Q: The target is an HD-GYP domain-containing protein from Terrabacteria group bacterium ANGP1, and the binder is a nanobody. Numbering is sequential along each chain.
Target: MKAVRHHHERYDGMGYPDGLRGEQIPLGARILAVADTFDAMTSERPYRAAMSDEAACAEIERCKGTQFDPEVADAFLRTRKSVSVVA
Starting binder: QVQLQESGGGLVQPGGSLTLSCAASGYTDRILMMGWFRQAPGKENEGVAAISVKYGFTTYADSVKGRFTISRDNAKDTVYLRMNSLKPEDTAIYYCASIAEDPETGEREWYWGQGTQVTVSS

Predicted structure:
């Protein structure tokens, strides 16, 4: 149950609920942190328009080592580099 | 609800290889992550490998990097753990796990298989 509880933890320890940092955060939670953030940024919301994939990836890159596990973020970003954008 | 069924465990010699499979059934279109955890006798449960279902990126515990590979077959709702260069310290019960949204409550919950034993011994 901790992975679901901890998917709002930040890699730098400034998240919640327990303030876990680095490897204290379960692997599943570290994956979800990146995936959830990308989904939130690229999804249309009632109060804001969706960001482009490119802008969302730039934000994830900017937050490596703070919000996100750098290795998990890089693994995600590598998948986006190999994706062909189809209109 | 998601049900997970592991298979492929067994006895293997040090340096050997083994591939575990985990088939998901039930409300599988709400699965967000699948992964493998293990518990050795007298030790805490530890994450081994995980994969994002939607985006396909993976992560590994340091102790298995370069030796283990997680992969997923979207058409079969199945994840695999290919384990190479096995060591006695890899001996554990391996559990498939997923995080999925409960279709009745909308809440994210962990779902676990019953485990499969991997024993690395000569």
């Amino acid at each position: 149950m901790k992975a679901v509880r901890h998917h709002h933890e930040r890699y730098d320890g400034m998240g919640y609920p327990d303030g876990l940092r680095g490897e204290q955060i379960p692997l599943g939670a570290r994956i979800l942190a990146v995936a959830d953030t990308f989904d939130a940024m690229t999804s249309e919301r009632p109060y804001r328009a969706a960001m482009s994939d490119e802008a969302a990836c730039a934000e994830i890159e900017r937050c490596k080592g703070t919000q996100f596990d750098p290795e998990v973020a890089d693994a995600f970003l590598r998948t986006r580099k190999s994706v062909s954008v189809v209109a | 609800q998601v049900q997970l069924q592991e298979s492929g465990g067994g006895l293997v010699q040090p340096g050997g290889s083994l591939t575990l499979s985990c088939a998901a059934s039930g409300y599988t279109d709400r699965i967000l992550m699948m992964g493998w955890f293990r518990q050795a006798p007298g030790k805490e449960n530890e994450g081994v490998a995980a994969i994002s279902v939607k985006y396909g990126f993976t992560t590994y515990a340091d102790s298995v990097k370069g030796r283990f590979t997680i992969s997923r077959d979207n058409a079969k709702d199945t994840v695999y753990l290919r384990m190479n260069s096995l060591k006695p310290e890899d001996t554990a019960i391996y559990y498939c796990a997923s995080i999925a949204e409960d279709p009745e409550t909308g809440e994210r919950e962990w779902y676990w298989g019953q485990g499969t034993q991997v024993t690395v011994s000569s």
How does this starting design sit on the target?

A: CDR2 does much of the work. The binder's Phe57 packs into a greasy patch made by the target's Ile31, Val34, Ala35, Val72, Ala75 and Phe76. Beside it, the binder's Tyr55 packs on Ala35, Phe38, Asp39 and Phe76 and hydrogen-bonds to Asp39, while Lys54 forms a salt bridge with that same Asp39. Thr59 covers the target's Leu27, Ile31 and Val72, and framework Lys65 pairs with Glu71. CDR3 lies over the start of the target chain: Trp110 packs on Met1 and Ala3, and Arg108 packs on Val4 and pairs with Asp36. One awkward spot is the binder's Asp62, which sits near two target acids, Glu23 and Glu71. The structures and the binding changes alike are a structure prediction model's judgement of the interface; none of it is measured in the lab.

Q: Start in CDR2, with Tyr55Phe. Is it true, as my colleague thinks, that this mutant binds the target more poorly than the baseline?

A: Yes, your colleague is right, as far as the prediction goes. The baseline Tyr55 packs on the target's Ala35, Phe38, Asp39 and Phe76 and hydrogen-bonds to Asp39. Phe55 keeps the greasy contacts but loses Asp39. The likely reason is the missing hydroxyl, which leaves a polar partner unanswered. The baseline keeps Tyr55.

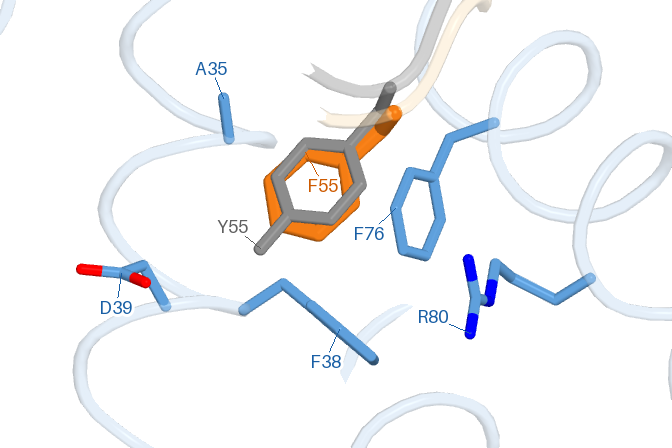
Tyr55Phe in close-up, old side chain gray, new one orange, and target residues Ala35, Phe38, Asp39, Phe76 and Arg80 blue. Only one of the repeated predictions is pictured each time, with dashes for its possible hydrogen bonds; the discussion ignores those that don't recur across predictions.

Q: Ile51Val is also in CDR2. How does it alter the way the binder recognises the target?

A: Predicted recognition is essentially unchanged. Ile51 only grazes the target's Ile31, and Val51 does the same. Both side chains are greasy and similar in size, so little would be expected to change. The swap is not carried forward.

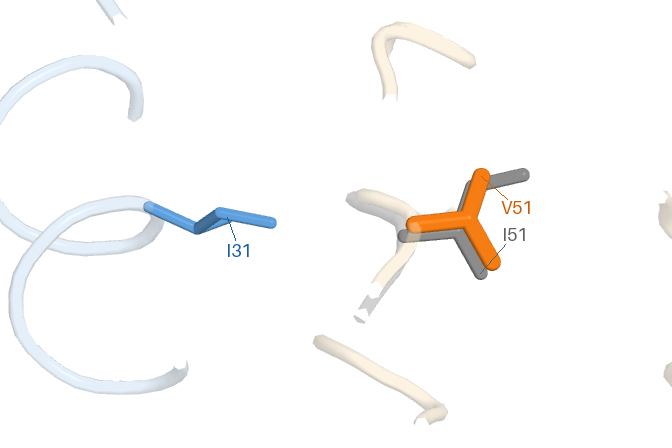
Ile51Val beside the target's Ile31.

Q: Moving to CDR1, what does Met33Val do to affinity for the target?

A: Raises it, by prediction, and the mutant becomes the new baseline. Met33 has only loose contact with the target's Gly28 and Leu32. Val33 packs properly on Ile31 and Leu32, and the binder's Ile99 in CDR3 now also reaches Gly28. A plausible reading is that the more compact greasy side chain fits this spot better.

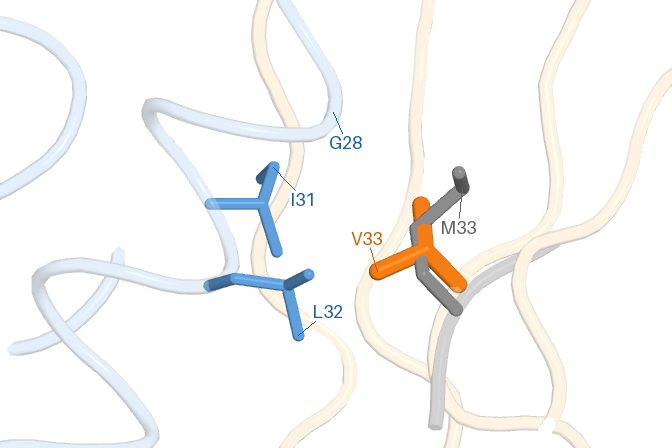
Met33Val with the target's Gly28, Ile31 and Leu32.

Q: With Val33 in place, take Trp110Tyr in CDR3. What's the effect on binding to the target?

A: Positive, and by a large predicted margin, so Tyr110 joins the baseline. Trp110 packs on the target's Met1, Lys2 and Ala3. Tyr110 gives up that packing, settles on Val4 instead, and its backbone hydrogen-bonds with the backbone of Lys2. The smaller aromatic ring may let the loop settle closer here, though that is an inference.

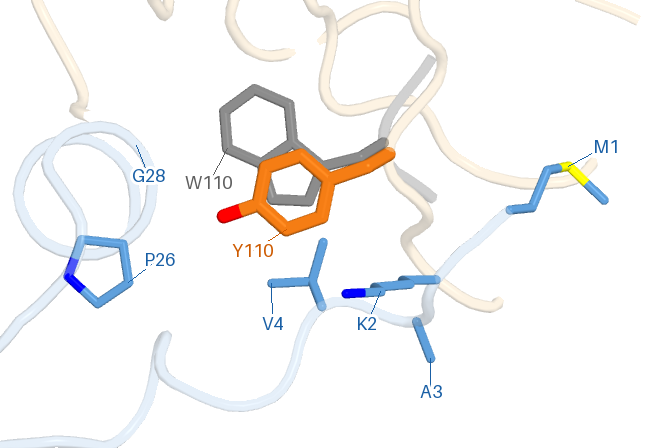
Trp110Tyr with the target's Met1, Lys2, Ala3, Val4, Pro26 and Gly28.

Q: Claim: the Ala50Gly mutant, changed at the start of CDR2, and the baseline bind the target about equally. True or false?

A: False; the mutant is predicted to bind worse. Ala50 packs on the target's Leu27, while Gly50 has only faint contact with Leu27 and Ile31. Glycine has no side chain to offer a greasy neighbour, which probably explains the loss. Ala50 stays.

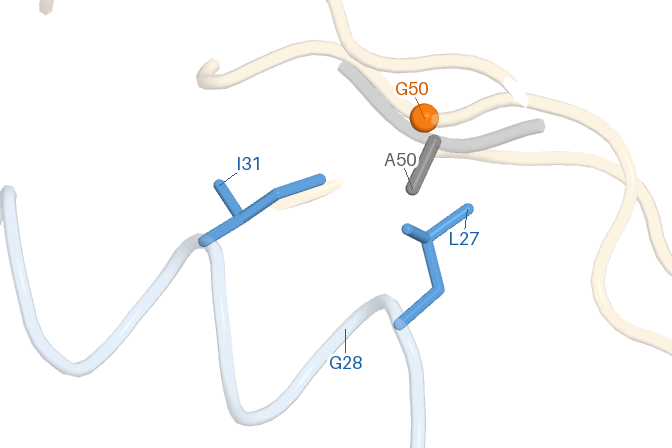
Ala50Gly near the target's Leu27, Gly28 and Ile31.

Q: Near the end of CDR3 there is Tyr111Val. My colleague thinks this mutant binds more poorly than the baseline. Is that true?

A: Yes, the prediction agrees with your colleague. Tyr111 packs on the target's Met1, and Val111 makes no lasting contact with the target at all. Valine is much smaller, so it probably just falls short. The baseline holds on to Tyr111.

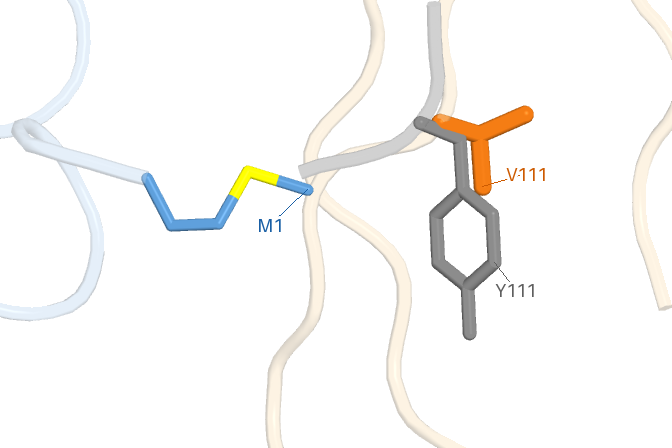
Tyr111Val beside the target's Met1.

Q: How does Arg108Tyr, also in CDR3, alter the way the binder recognises the target?

A: Overall, predicted recognition holds level, though the contacts differ. Arg108 packs on the target's Val4 and forms a salt bridge with Asp36. Tyr108 swaps that salt bridge for a hydrogen bond to Asp36 and spreads over Val4, His7 and Leu32. The backbone hydrogen bond with Val4 survives. The added packing may offset the lost charge pairing. The baseline keeps Arg108.

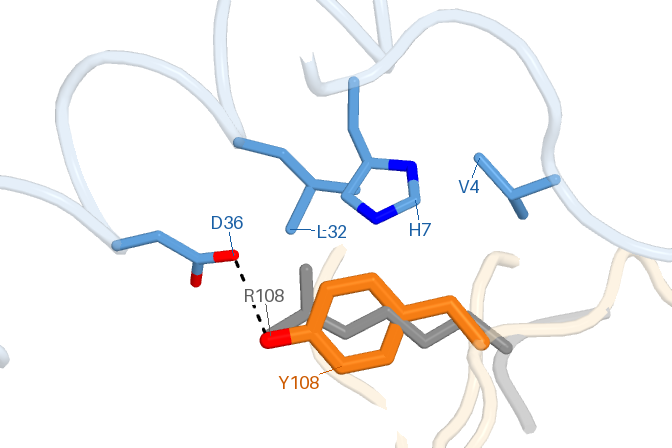
Arg108Tyr with the target's Val4, His7, Leu32 and Asp36.

Q: Now a double mutant in CDR2, Ala50Gly with Tyr55Val. What does the pair do to affinity?

A: Reduces it, and the predicted drop is large. Gly50 again loses its packing on the target's Leu27. Val55 keeps only Phe76, giving up Ala35, Phe38, Asp39 and the hydrogen bond to Asp39. Two gains don't make up for this: the binder's Phe57 touches Thr79, and Tyr110 hydrogen-bonds to the backbone of Ala29. Valine is too small and too greasy to replace tyrosine here, it seems, but the pair doesn't show how the loss divides. Neither swap is kept.

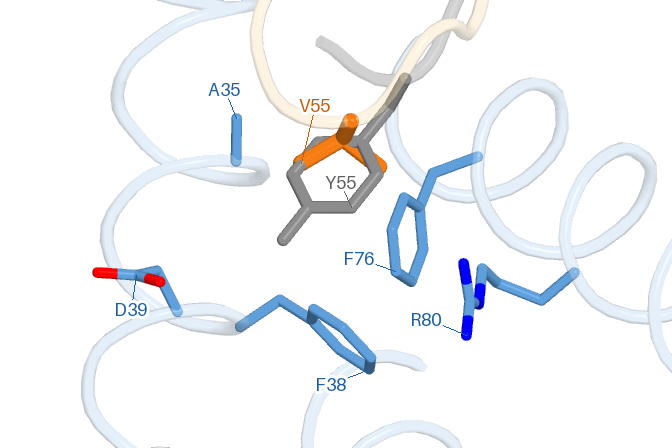
Tyr55Val, from the double mutant, with the target's Ala35, Phe38, Asp39, Phe76 and Arg80.

Q: Another pair: Thr58Ala in CDR2 and Tyr110Trp in CDR3. What's the effect on binding?

A: Negative, according to the prediction. Residue 58 grazes the target's Ile31 and Ala75 before and after. The visible change is at 110, where tryptophan packs on Lys2 and Ala3 but loses both Val4 and the backbone hydrogen bond with Lys2. That echoes the earlier comparison at 110, though this pair can't assign the blame by itself. The baseline stands.

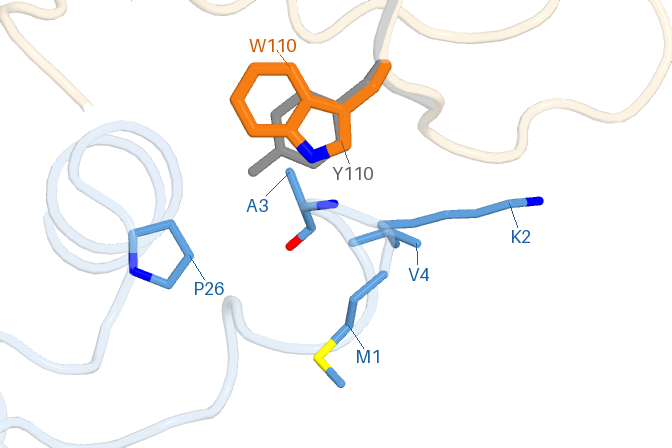
Tyr110Trp, from the double mutant, with the target's Met1, Lys2, Ala3, Val4 and Pro26.

Q: Claim: the double mutant Thr59Pro, in CDR2, plus Ile99Val, in CDR3, binds about as well as the baseline. True or false?

A: False; it is predicted to bind far worse. Pro59 gives up the target's Leu27 for Ala75 while keeping Ile31 and Val72. Val99 drops Val4 and Gly28, keeps Leu32 and picks up Ala3. The binder's Arg108 also gains Leu32. These contacts are traded more than lost, so they don't fully explain so large a fall, and the two swaps can't be separated. Thr59 and Ile99 remain.

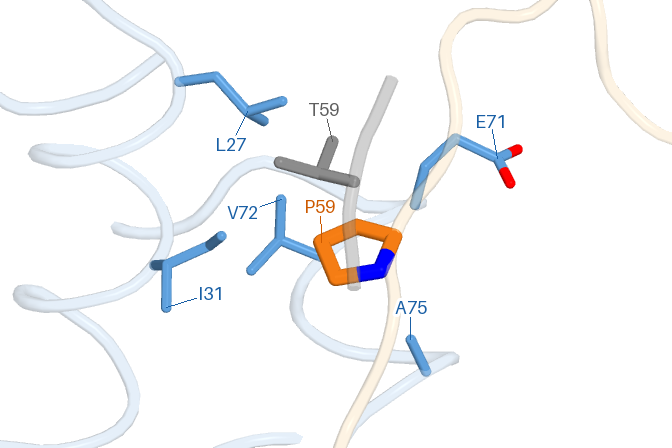
Thr59Pro, from the double mutant, with the target's Leu27, Ile31, Glu71, Val72 and Ala75.

Q: Two swaps within CDR3: Thr105Ile and Glu109Tyr. Is my colleague right that this mutant binds more poorly than the baseline?

A: No, it is predicted to bind more strongly, and both swaps enter the baseline. Residue 105 has no lasting contact with the target in either form. At 109, glutamate packs only on Met1, while tyrosine covers Met1, Lys2 and Ala3. A broad aromatic side chain plausibly suits this stretch better than a small acid, but the swaps arrive together, so neither can claim the gain.

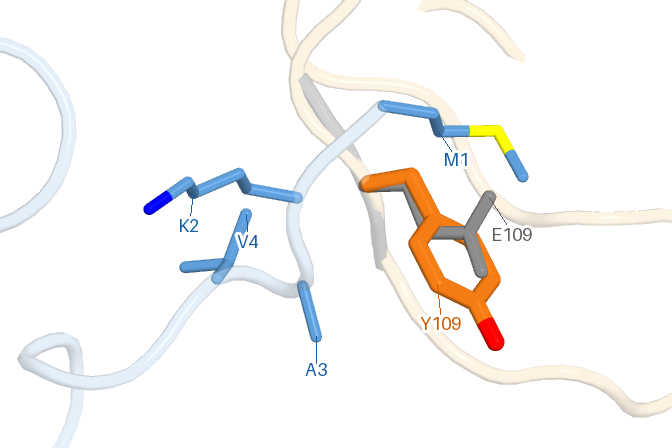
Glu109Tyr, from the double mutant, with the target's Met1, Lys2, Ala3 and Val4.

Q: Against that new baseline, how does Leu32Asp in CDR1 with Val53Thr in CDR2 alter recognition of the target?

A: It leaves predicted recognition about where it was. The binder's Leu32 packs on the target's Leu32, and Asp32 only grazes it. Residue 53 touches nothing steadily in either form. Arg108 of the binder now packs on the target's Leu32, which may cover for the weakened contact. The baseline is unchanged.

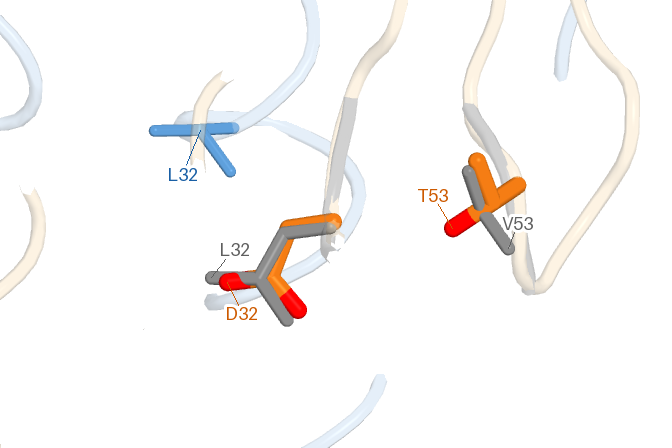
Leu32Asp and Val53Thr, with the target's Leu32.

Q: And Leu32Asp alone: what does it do to affinity?

A: Leaves it alone, by prediction. Asp32 still packs on the target's Leu32, and the binder's Arg108 again adds contact there. An acid is no obvious match for leucine, so the likeliest reading is that this single contact matters little. Leu32 stays in the baseline.

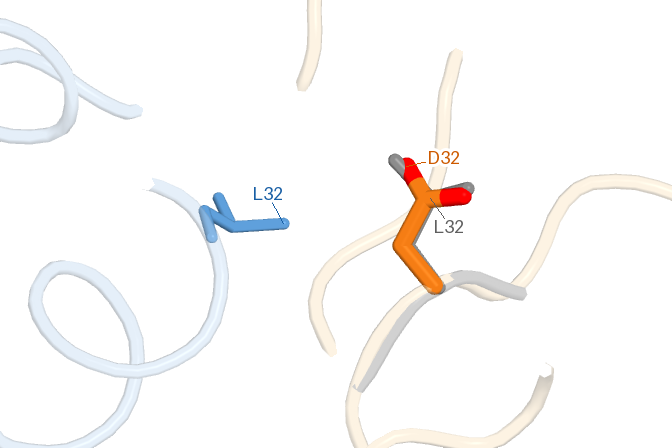
Leu32Asp on its own, beside the target's Leu32.

Q: Back to CDR3 with Tyr110Arg. What's the effect on binding?

A: Negative, in the model's view. The backbone hydrogen bond with the target's Lys2 survives, but Arg110 loses the packing on Val4. The binder's Ala50 packs more firmly on Leu27, without rescuing the result. A charged side chain is probably a poor partner for greasy Val4, and Lys2 nearby is positive too. Tyr110 is retained.

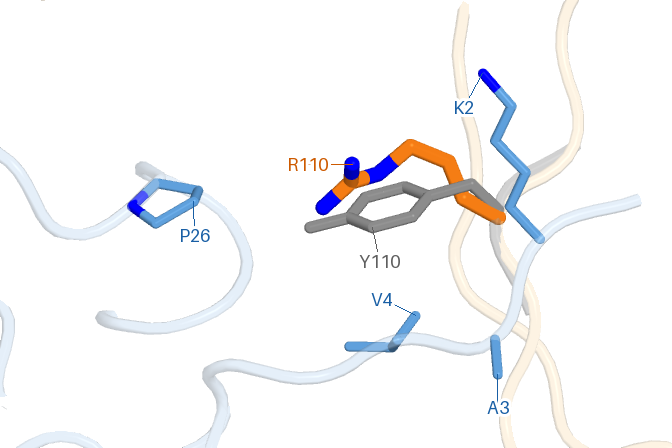
Tyr110Arg with the target's Lys2, Ala3, Val4 and Pro26.

Q: Claim: in CDR1, the Val33Leu mutant and the baseline bind the target about equally. True or false?

A: False; the mutant is predicted to bind far worse. Leu33 itself keeps Ile31 and Leu32 and even adds Gly28. The trouble shows elsewhere. The binder's Leu32 loses the target's Leu32, Ile99 trades Val4 for Ala3, and the backbone hydrogen bonds of Arg108 and Tyr110 slip from Val4 and Lys2 to Ala3 and Met1. The bulkier side chain may push CDR3 out of register. Val33 stays.

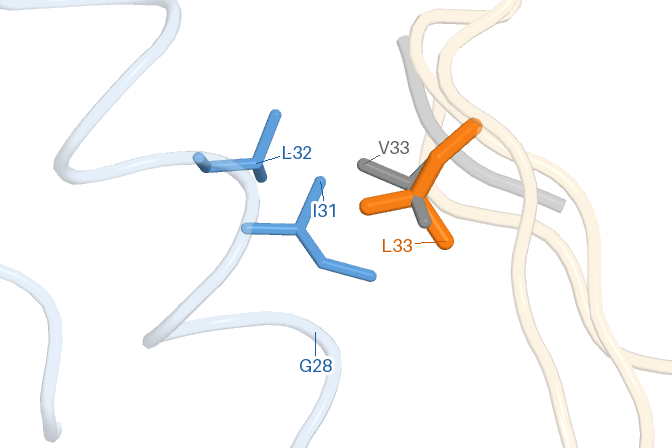
Val33Leu with the target's Gly28, Ile31 and Leu32.

Q: Is it true, as my colleague thinks, that Tyr110Ile in CDR3 gives a poorer binder than the baseline?

A: Yes, that is the prediction. Ile110 keeps the backbone hydrogen bond with the target's Lys2 but no longer packs on Val4. Isoleucine is greasy enough for valine, so what's missing may be the reach of an aromatic ring. The baseline keeps tyrosine.

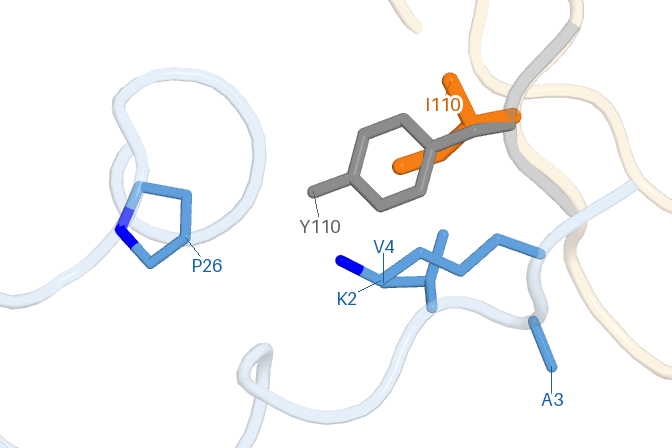
Tyr110Ile with the target's Lys2, Ala3, Val4 and Pro26.

Q: How does the pair Leu32Lys, in CDR1, and Tyr109Glu, in CDR3, alter recognition?

A: Predicted recognition worsens badly. Lys32 only grazes the target's Leu32, and Glu109 drops Met1, Lys2 and Ala3 for a faint touch on Val4. Around them, Arg108 loses its backbone hydrogen bond with Val4, and Tyr110 loses both Val4 and its backbone hydrogen bond with Lys2. New packing by Ala50 on Leu27, Ile99 on Ala3 and Tyr110 on Met1 doesn't compensate. Losing the broad ring at 109 is a likely contributor, but the pair leaves the shares unknown. Neither swap is adopted.

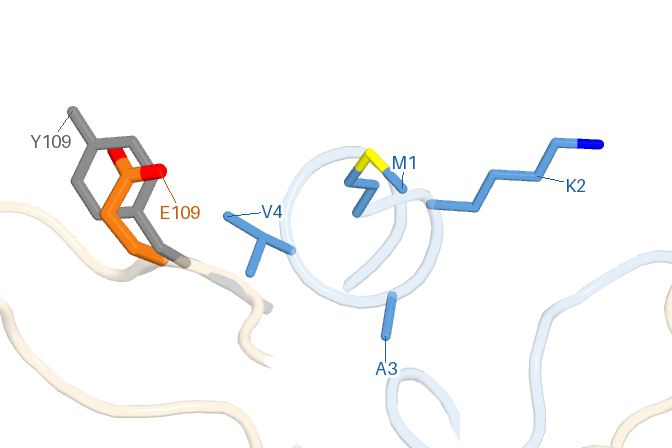
Tyr109Glu, from the double mutant, with the target's Met1, Lys2, Ala3 and Val4.

Q: What does Ala50Glu, in CDR2, do to affinity for the target?

A: Reduces it, with a large predicted loss. Ala50 sits lightly against the target's Leu27, Gly28 and Ile31. Glu50 packs on Leu27 and its side chain hydrogen-bonds to the backbone of Gly28, yet the result is much worse. Placing a charge beside leucine and isoleucine probably costs more than the new bond returns. Ala50 stays.

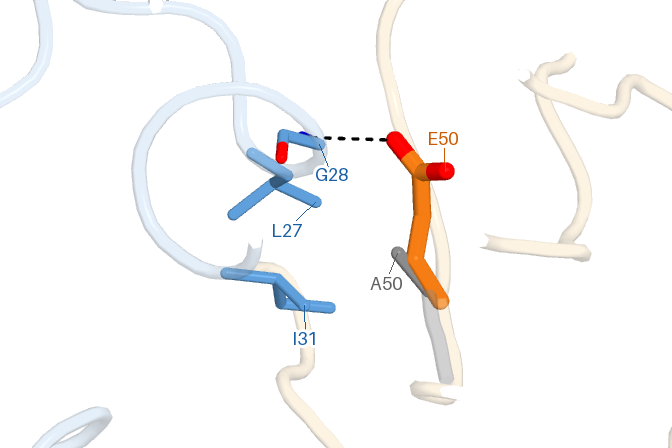
Ala50Glu with the target's Leu27, Gly28 and Ile31.

Q: Which design comes out best overall?

A: The one carrying Met33Val, Trp110Tyr, Thr105Ile and Glu109Tyr, predicted to bind far better than the starting design.
Final binder: QVQLQESGGGLVQPGGSLTLSCAASGYTDRILVMGWFRQAPGKENEGVAAISVKYGFTTYADSVKGRFTISRDNAKDTVYLRMNSLKPEDTAIYYCASIAEDPEIGERYYYWGQGTQVTVSS

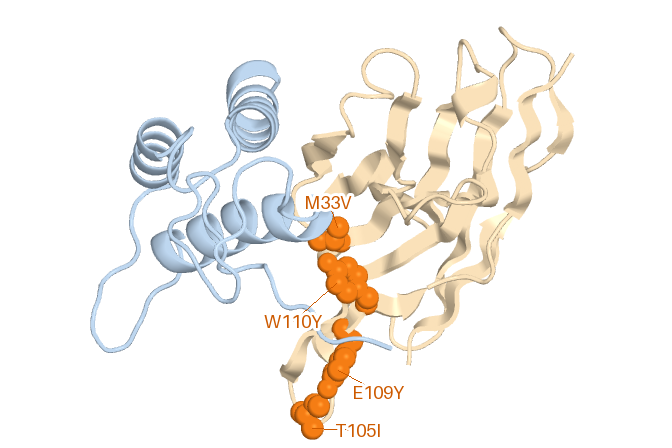
The whole final complex, target pale blue and binder pale orange, with the side chains that differ from the start as orange spheres.

Q: So what does this target want from a binder?

A: The predictions favor a greasy CDR2 with polar edges. Tyrosine suits position 55, where a ring meets Ala35, Phe38 and Phe76 and a hydrogen bond reaches Asp39. Phenylalanine loses that bond. Position 50 wants alanine: glycine gives too little contact, and glutamate brings charge to a greasy spot. Phe57, Lys54 and Lys65 look well matched to their partners but are never varied.

In CDR1, position 33 favors compact valine over methionine or leucine. Position 32 tolerates aspartate, so it carries little.

In CDR3, tyrosine is the best choice seen at 110, ahead of arginine and isoleucine, and of tryptophan in the original comparison. Tyr111 is worth keeping for Met1. Tyrosine at 109 looks favorable, though it is only ever tested alongside other swaps. At 108, arginine and tyrosine serve equally, since both can engage Asp36. Changing 59 and 99 together is costly, with the cause unresolved.

Avoid charge against the greasy patches, bulk at 33 and small side chains where a tyrosine reaches the target. Asp62, close to Glu23 and Glu71, remains an untested weak spot.